# Mutating a minibinder against a Stenotrophomonas tail fiber assembly protein

Target, a tail fiber assembly protein from Stenotrophomonas: MYAITESGYRAIAPDMPIAQGETRVDILPPSLLARIRSDQVKAERSQRLRATDWTQMPDAPLTALEKAAYQTYRQALRDLPSLQGFPDVPWPTLPTIRDGTANSGEGAVYP

Starting minibinder: SLSILELVEKLSFEAWKYLSKNIYIWVDLDGNVYLYNAKTGTEMYIGSLADADLDEDKLYYYYDLFKKQ

In silico complex, binder last:
Amino acid sequence: MYAITESGYRAIAPDMPIAQGETRVDILPPSLLARIRSDQVKAERSQRLRATDWTQMPDAPLTALEKAAYQTYRQALRDLPSLQGFPDVPWPTLPTIRDGTANSGEGAVYP
Amino acid sequence: SLSILELVEKLSFEAWKYLSKNIYIWVDLDGNVYLYNAKTGTEMYIGSLADADLDEDKLYYYYDLFKKQ
Repeated sequence: MYAITESGYRAIAPDMPIAQGETRVDILPPSLLARIRSDQVKAERSQRLRATDWTQMPDAPLTALEKAAYQTYRQALRDLPSLQGFPDVPWPTLPTIRDGTANSGEGAVYP
Repeated sequence: SLSILELVEKLSFEAWKYLSKNIYIWVDLDGNVYLYNAKTGTEMYIGSLADADLDEDKLYYYYDLFKKQ
């Protein structure tokens, strides 16, 4: 249950009083839910961009092909809010990380 | 794991039940998150739904800080 106004909302229990100008609703309006979901996807997008910032450094231990793959991935992240159906769109796939010579597998451990 | 919306709901109910019936978590239309004291009319911005760093530990810290005002 929520108390809503034209400017925002708060969660309430059924027996909680509401302030002047608030309306009790059982569920948030669909347009408000869409905005909340959009904001949550944008927050996750920002985190995924920050997690790959290191790949854009000139001295990152990556091949030219790997750098290009991360640039494509990061551009797909930046473009997400412009896609039809946002925020209900698939996440771009993180490139398989292999620097040119350093990695022997994707987190697999040889026993 | 809880979405930030579910976390806001959980902590709002906990604060009402165990802490103060005058302090609310308020979310505006731009996704900004505040603590609000209905008795004093004061508010404190604590983060955004678009910000990935707002979590349960930070919400408890902000409750304690705001409660002392």

Every binding outcome here was computed from a predicted structure, and neither structures nor outcomes were measured.

## E9K

The binder's E9, on its first helix, hydrogen-bonded to target Y2 and lay against A11. Carrying E9K, the binder formed a predicted interaction weaker than that of the running best, the starting design. No reliable placement emerged. Lysine reverses the charge and cannot accept a hydrogen bond, either of which may have mattered.

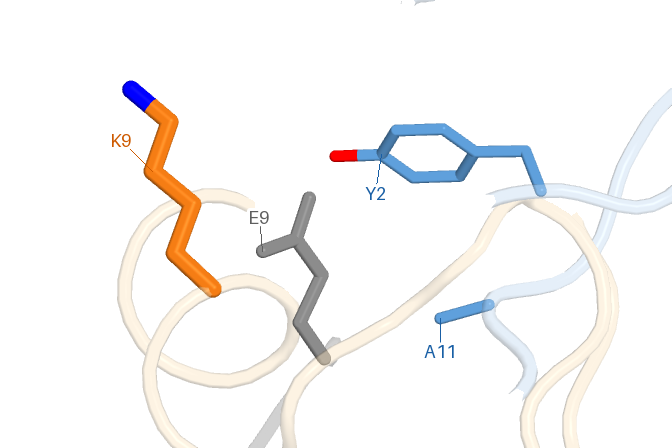
E9K on the earlier pose near target Y2 and A11, with the old side chain gray, the new one orange and target residues blue. Only one of the repeated predictions is pictured each time, with dashes for its possible hydrogen bonds; the text follows the consensus of the predictions, so the two can differ.

## W26I

W26, on the binder's first strand, covered target T5, G8, Y9 and R10. The W26I variant's predicted affinity was lower than that of the running best, and its position on the target was uncertain. A compact, branched isoleucine probably could not replace the broad indole face.

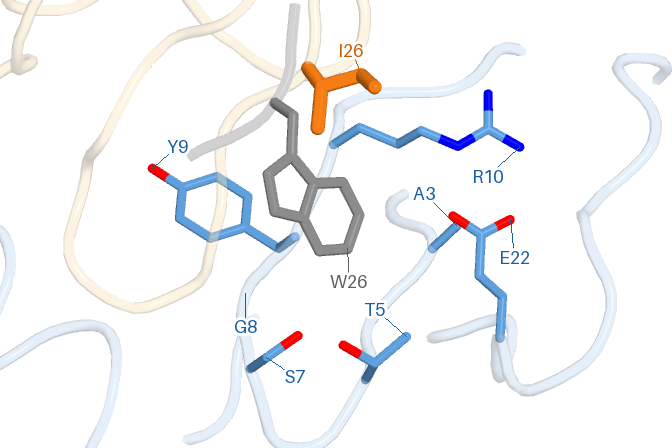
W26I on the earlier pose, with target T5, G8, Y9 and R10.

## E9F, W26N, L49F and A50Q

Besides E9 and W26, this variant changed two binder loop residues: L49, which touched target I36, and A50, which grazed A43. The computed effect was unfavorable for binding, and no dependable complex resulted. Removing the tryptophan again was a plausible cause, though not separable from the other mutations.

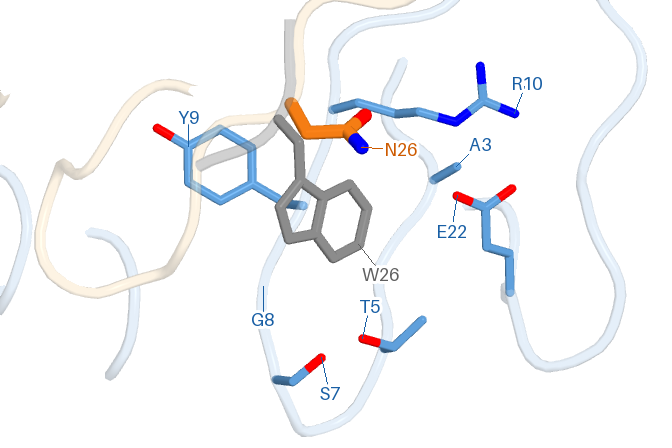
W26N on the earlier pose, with target T5, G8, Y9 and R10.

## S3K, F13Y, G31K and D51E

The binder's helical F13 rested on target A11 and I12, and G31, in the second strand, brushed D39. Loop residues S3 and D51 had no lasting target partners. These mutations reduced predicted binding and left the docking unresolved. A hydroxyl beside nonpolar residues or a long side chain replacing glycine could have been costly, but neither was tested alone.

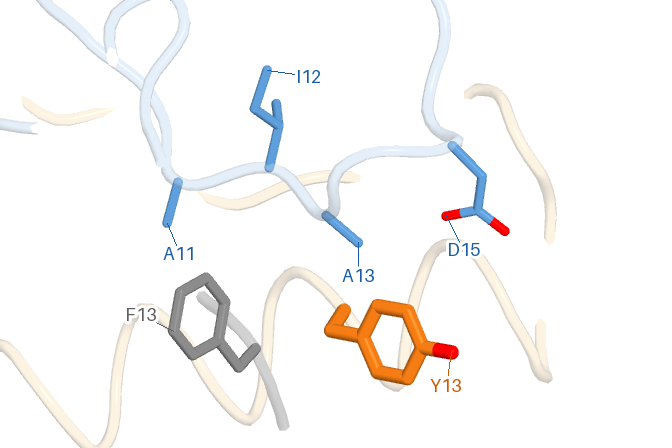
F13Y beside target A11, I12, A13 and D15.

## E9S, F13Y, D28V and L49M

Here the binder's E9, F13 and L49 changed along with strand residue D28, which lightly touched target S7 and G8. The variant's modelled interaction was weaker than that of the running best, with no trustworthy placement. Like the earlier E9 replacements, serine removed the carboxylate that met target Y2, although the accompanying mutations obscured its role.

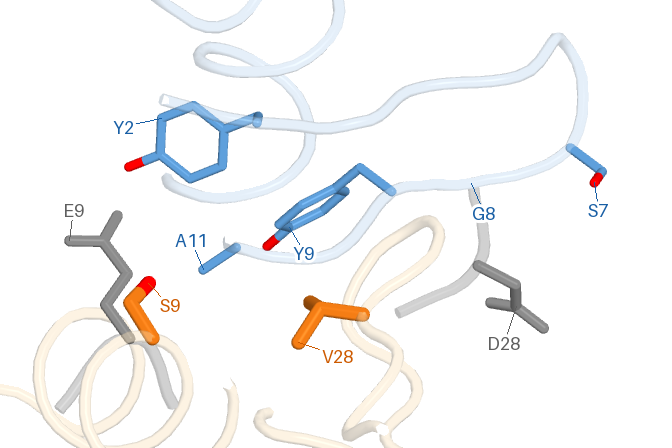
E9S and D28V on the earlier pose, with target Y2, S7, G8, Y9 and A11.

## A52P

A52 sat in a binder loop without a regular target contact. The A52P variant's predicted affinity was higher, and it became the running best. The proline met target Q47, while binder S12 gained a hydrogen bond to the backbone of target A11. Proline restricts backbone rotation, so it may have steadied the loop while adding a small contact surface.

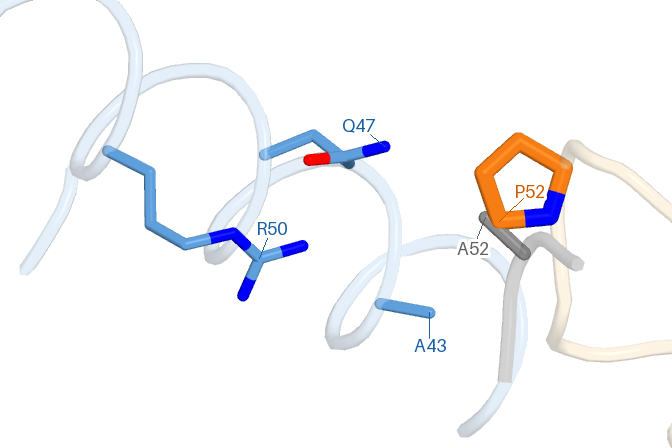
A52P with target A43, Q47 and R50.

## W16L and A50Y

W16, on the binder's first helix, touched target M16, while A50 only skimmed the target helix at D39, Q40 and A43. The pair was computed to favor binding and was carried forward.

L16 reached target A11, I12 and M16, and Y50 lay along I36, D39 and Q40. Binder K21 gained a salt bridge to target D15, though the new S12 hydrogen bond disappeared. Leucine may have fitted its nonpolar patch better, and tyrosine may have filled space that alanine left open. Their contributions were not separated.

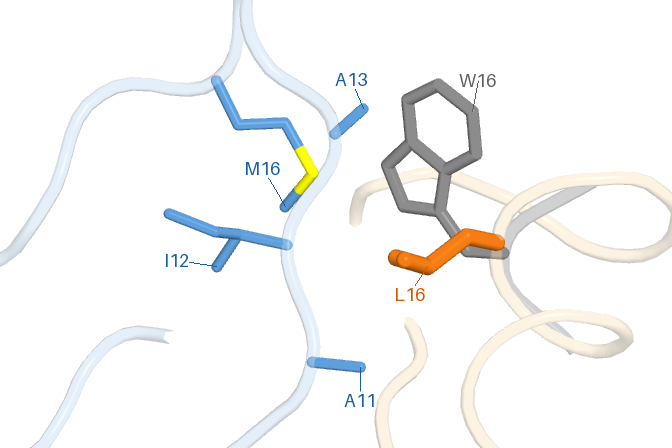
W16L with target A11, I12, A13 and M16, the old binder laid onto the new pose.

## L29F

The binder's loop residue L29 touched target E6 and S7 and shared a backbone hydrogen bond with S7. L29F left predicted binding about as it was, and was not kept. The ring retained those contacts and reached target I4, G8, Y9 and L32, while its backbone bonded to R35. A wider footprint alone thus brought no clear gain.

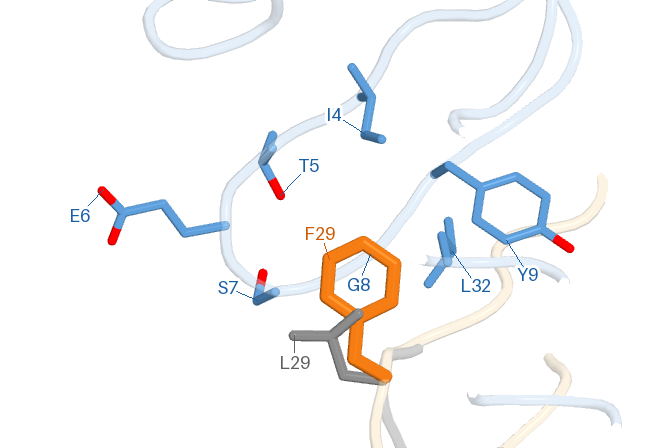
L29F with target I4, E6, S7, G8, Y9 and L32.

## S12A, F13V, K21D and L29F

On the binder's helix, S12 grazed target A11, and F13 touched Y2 and A11. In its loops, K21 paired with target D15 and touched M16, and L29 lay at E6 and S7. With these mutations, the predicted interaction was stronger than that of the running best, and all four were kept.

The binder shifted. A12 remained marginal, V13 met target A11, I12 and A13, and F29 again spread toward L32. D21 made no persistent contact, but binder K17 took over D15 and M16. Since L29F alone had been neutral, the gain probably needed the other mutations, perhaps because smaller helix side chains let the binder settle differently.

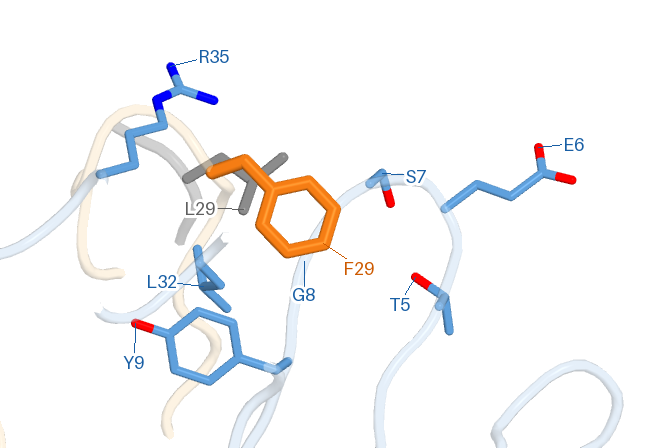
L29F with target E6, S7, G8, Y9, L32 and R35.

## F29Y

The binder's F29 lay among target I4, E6, S7, G8, Y9 and L32. The F29Y variant's predicted affinity was lower than that of the running best. Tyrosine hydrogen-bonded to the backbone of target T5 and G8 but lost I4, and binder V13 left A11 and I12. The new bonds may not have repaid the cost of taking a hydroxyl out of water at a site that had accepted nonpolar leucine and phenylalanine.

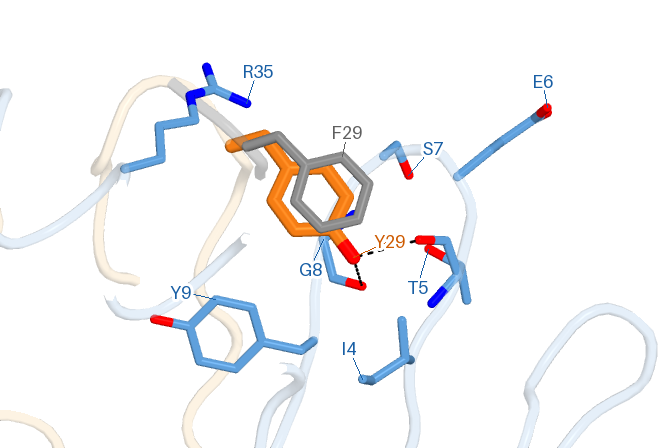
F29Y with target I4, T5, E6, S7, G8, Y9 and R35.

## E56P

E56 occupied a binder loop with no sustained target contact. E56P had a favorable computed effect on binding and entered the running best.

The proline made no contact either, but the pose moved. Binder I4 engaged target I36, R37 and Q40, while E9 lost Y2 and A11. The benefit was presumably indirect, through loop stiffening or removal of a charge. The bond between E9 and target Y2 was evidently dispensable in this arrangement.

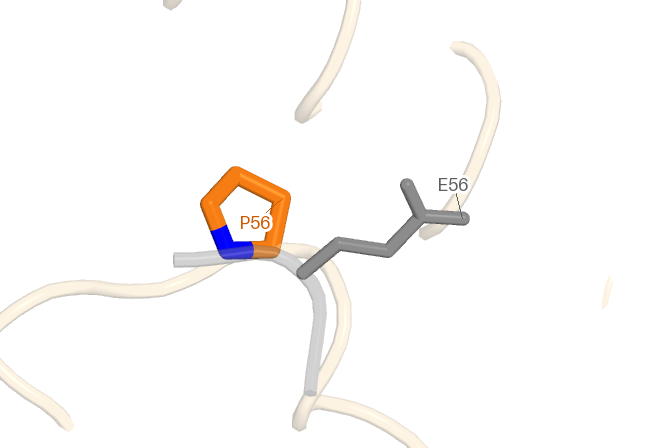
E56P, with the old binder laid onto the new pose and no target residue close enough to draw.

## V8M and D53E

V8, on the binder's first helix, touched target I36, whereas loop residue D53 had no stable partner on the target. Together the mutations greatly reduced predicted binding. M8 kept I36 and added Y9, but binder L5 lost target R37, F29 lost T5, and D30 lost its salt bridge to R35. The longer methionine may have crowded the interface, although D53E could also have contributed.

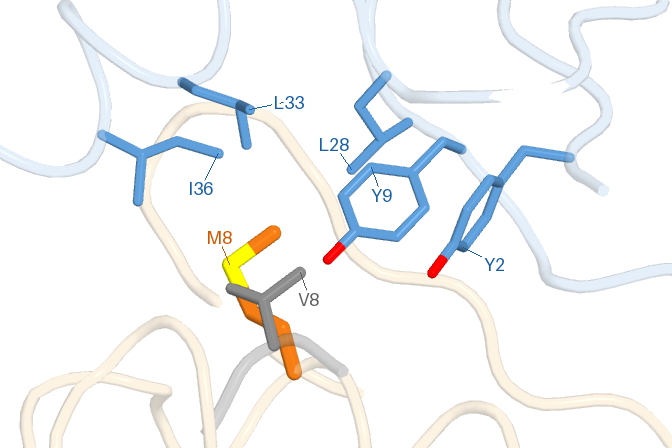
V8M with target Y2, Y9, L28, L33 and I36.

## I23K and D64L

Neither I23, on the binder's first strand, nor D64, on its second helix, consistently touched the target. Carrying both mutations, the binder formed a far weaker predicted interaction than the running best. The new residues also stayed off the interface, yet binder L5, V8 and F29 lost links to target R37, I36 and R35, respectively. Exchanging nonpolar and charged side chains may have disturbed the binder's own fold.

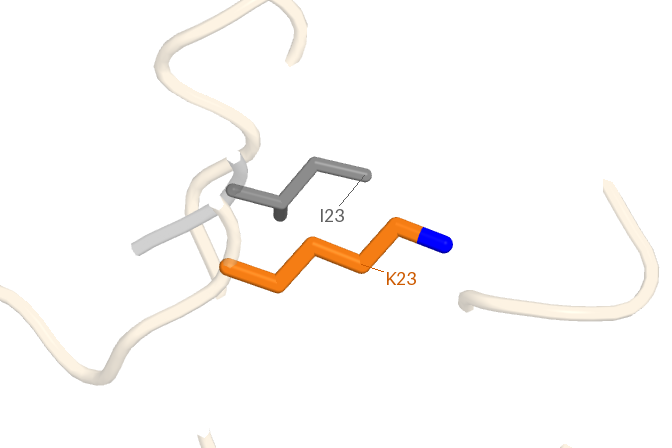
I23K, with no target residue close enough to draw.

## M44K and D53E

M44, on the binder's third strand, lacked a lasting target contact, as did D53. This variant's predicted affinity was lower than that of the running best. Neither replacement engaged the target, and binder F29 lost target T5, which hardly explained the result. D53E had now appeared in two setbacks, but never alone.

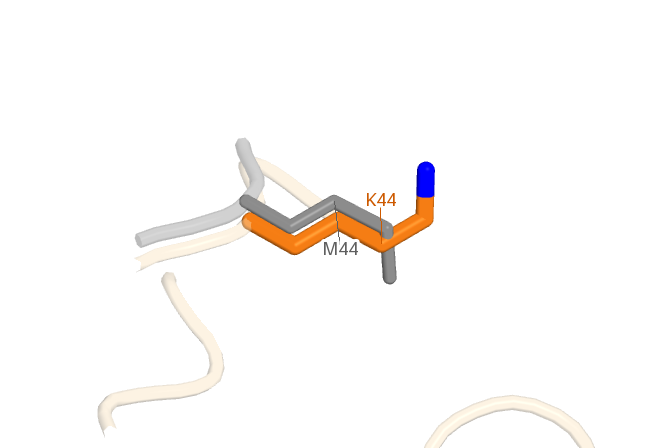
M44K, with no target residue close enough to draw.

## Y24L, D28E, D30N and Y50D

On the binder's first strand, Y24 lay against target R10, and D28 brushed S7 and G8. In its loops, D30 paired with target R35, and Y50 covered I36, D39, Q40 and A43. The computed effect was strongly unfavorable, and no credible docking emerged. The variant gave up two aromatic surfaces and a charge pair while putting an acid near target D39, any of which could have hurt.

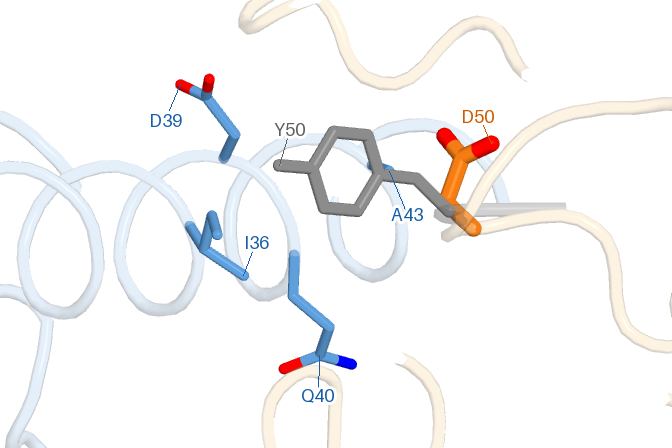
Y50D on the earlier pose, with target I36, D39, Q40 and A43.

## I4A, A12M, V27S and D28Y

The binder's helical I4 touched target I36, R37 and Q40, and A12 touched Y2. Strand residue V27 lay against target Y9 and hydrogen-bonded to it backbone to backbone, beside the marginal D28. These mutations sharply reduced predicted binding.

A4 retained only Q40. M12 spread across target Y2, Y9 and A11, Y28 met S7, and S27 added a hydrogen bond to Y9. These additions apparently did not offset the nonpolar bulk lost at binder positions 4 and 27, though no mutation was isolated.

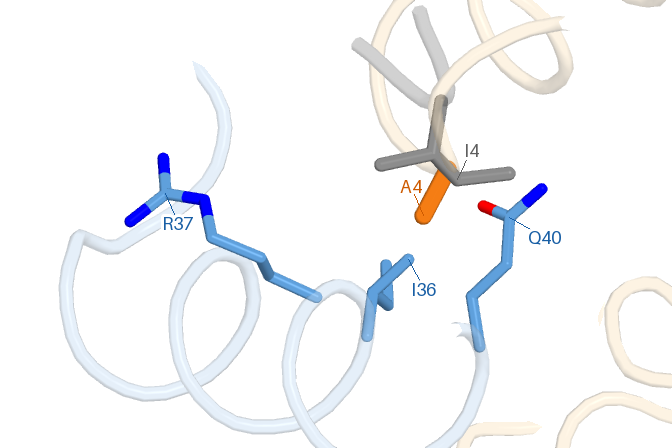
I4A with target I36, R37 and Q40.

## The final design

The best design overall carried S12A, F13V, W16L, K21D, L29F, A50Y, A52P and E56P. It was predicted to bind far better than the start, with a confidently modelled interface.

Final sequence: SLSILELVEKLAVEALKYLSDNIYIWVDFDGNVYLYNAKTGTEMYIGSLYDPDLDPDKLYYYYDLFKKQ

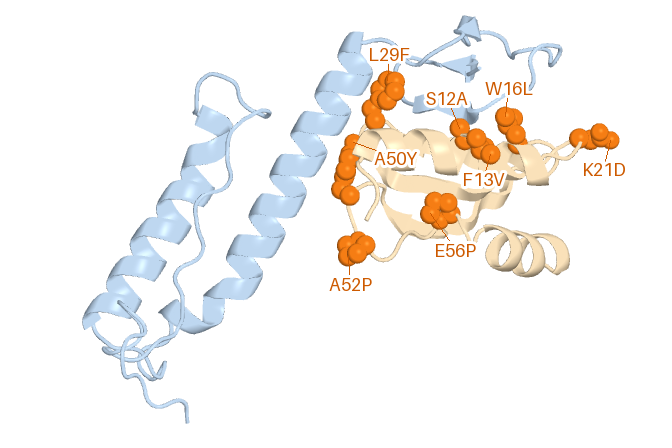
The final complex, with the target pale blue, the binder pale orange and side chains differing from the start as orange spheres.

## What this target wants

The predictions favored a binder strand paired with the target's, with V27 bonding to the backbone of target Y9, a broad aromatic W26 over T5, G8, Y9 and R10, and Y24 beside R10. In the following loop, they preferred a nonpolar residue at binder position 29 to tyrosine, and the best design kept an acidic D30 opposite target R35.

Around target L33, I36, R37 and Q40, the favored design placed aliphatic I4, L5 and V8, with aromatic Y50 extending to D39 and A43. A small A12 faced target Y2, while L16 and L19 covered A11, I12 and M16. Loop prolines at binder positions 52 and 56 each improved predicted binding.

The predictions argued against shrinking W26 or adding a hydroxyl at position 29. Less certainly, because these changes came in groups, they disfavored lengthening V8, trimming I4 or V27, making position 50 acidic, and putting charges in place of nonpolar residues away from the interface.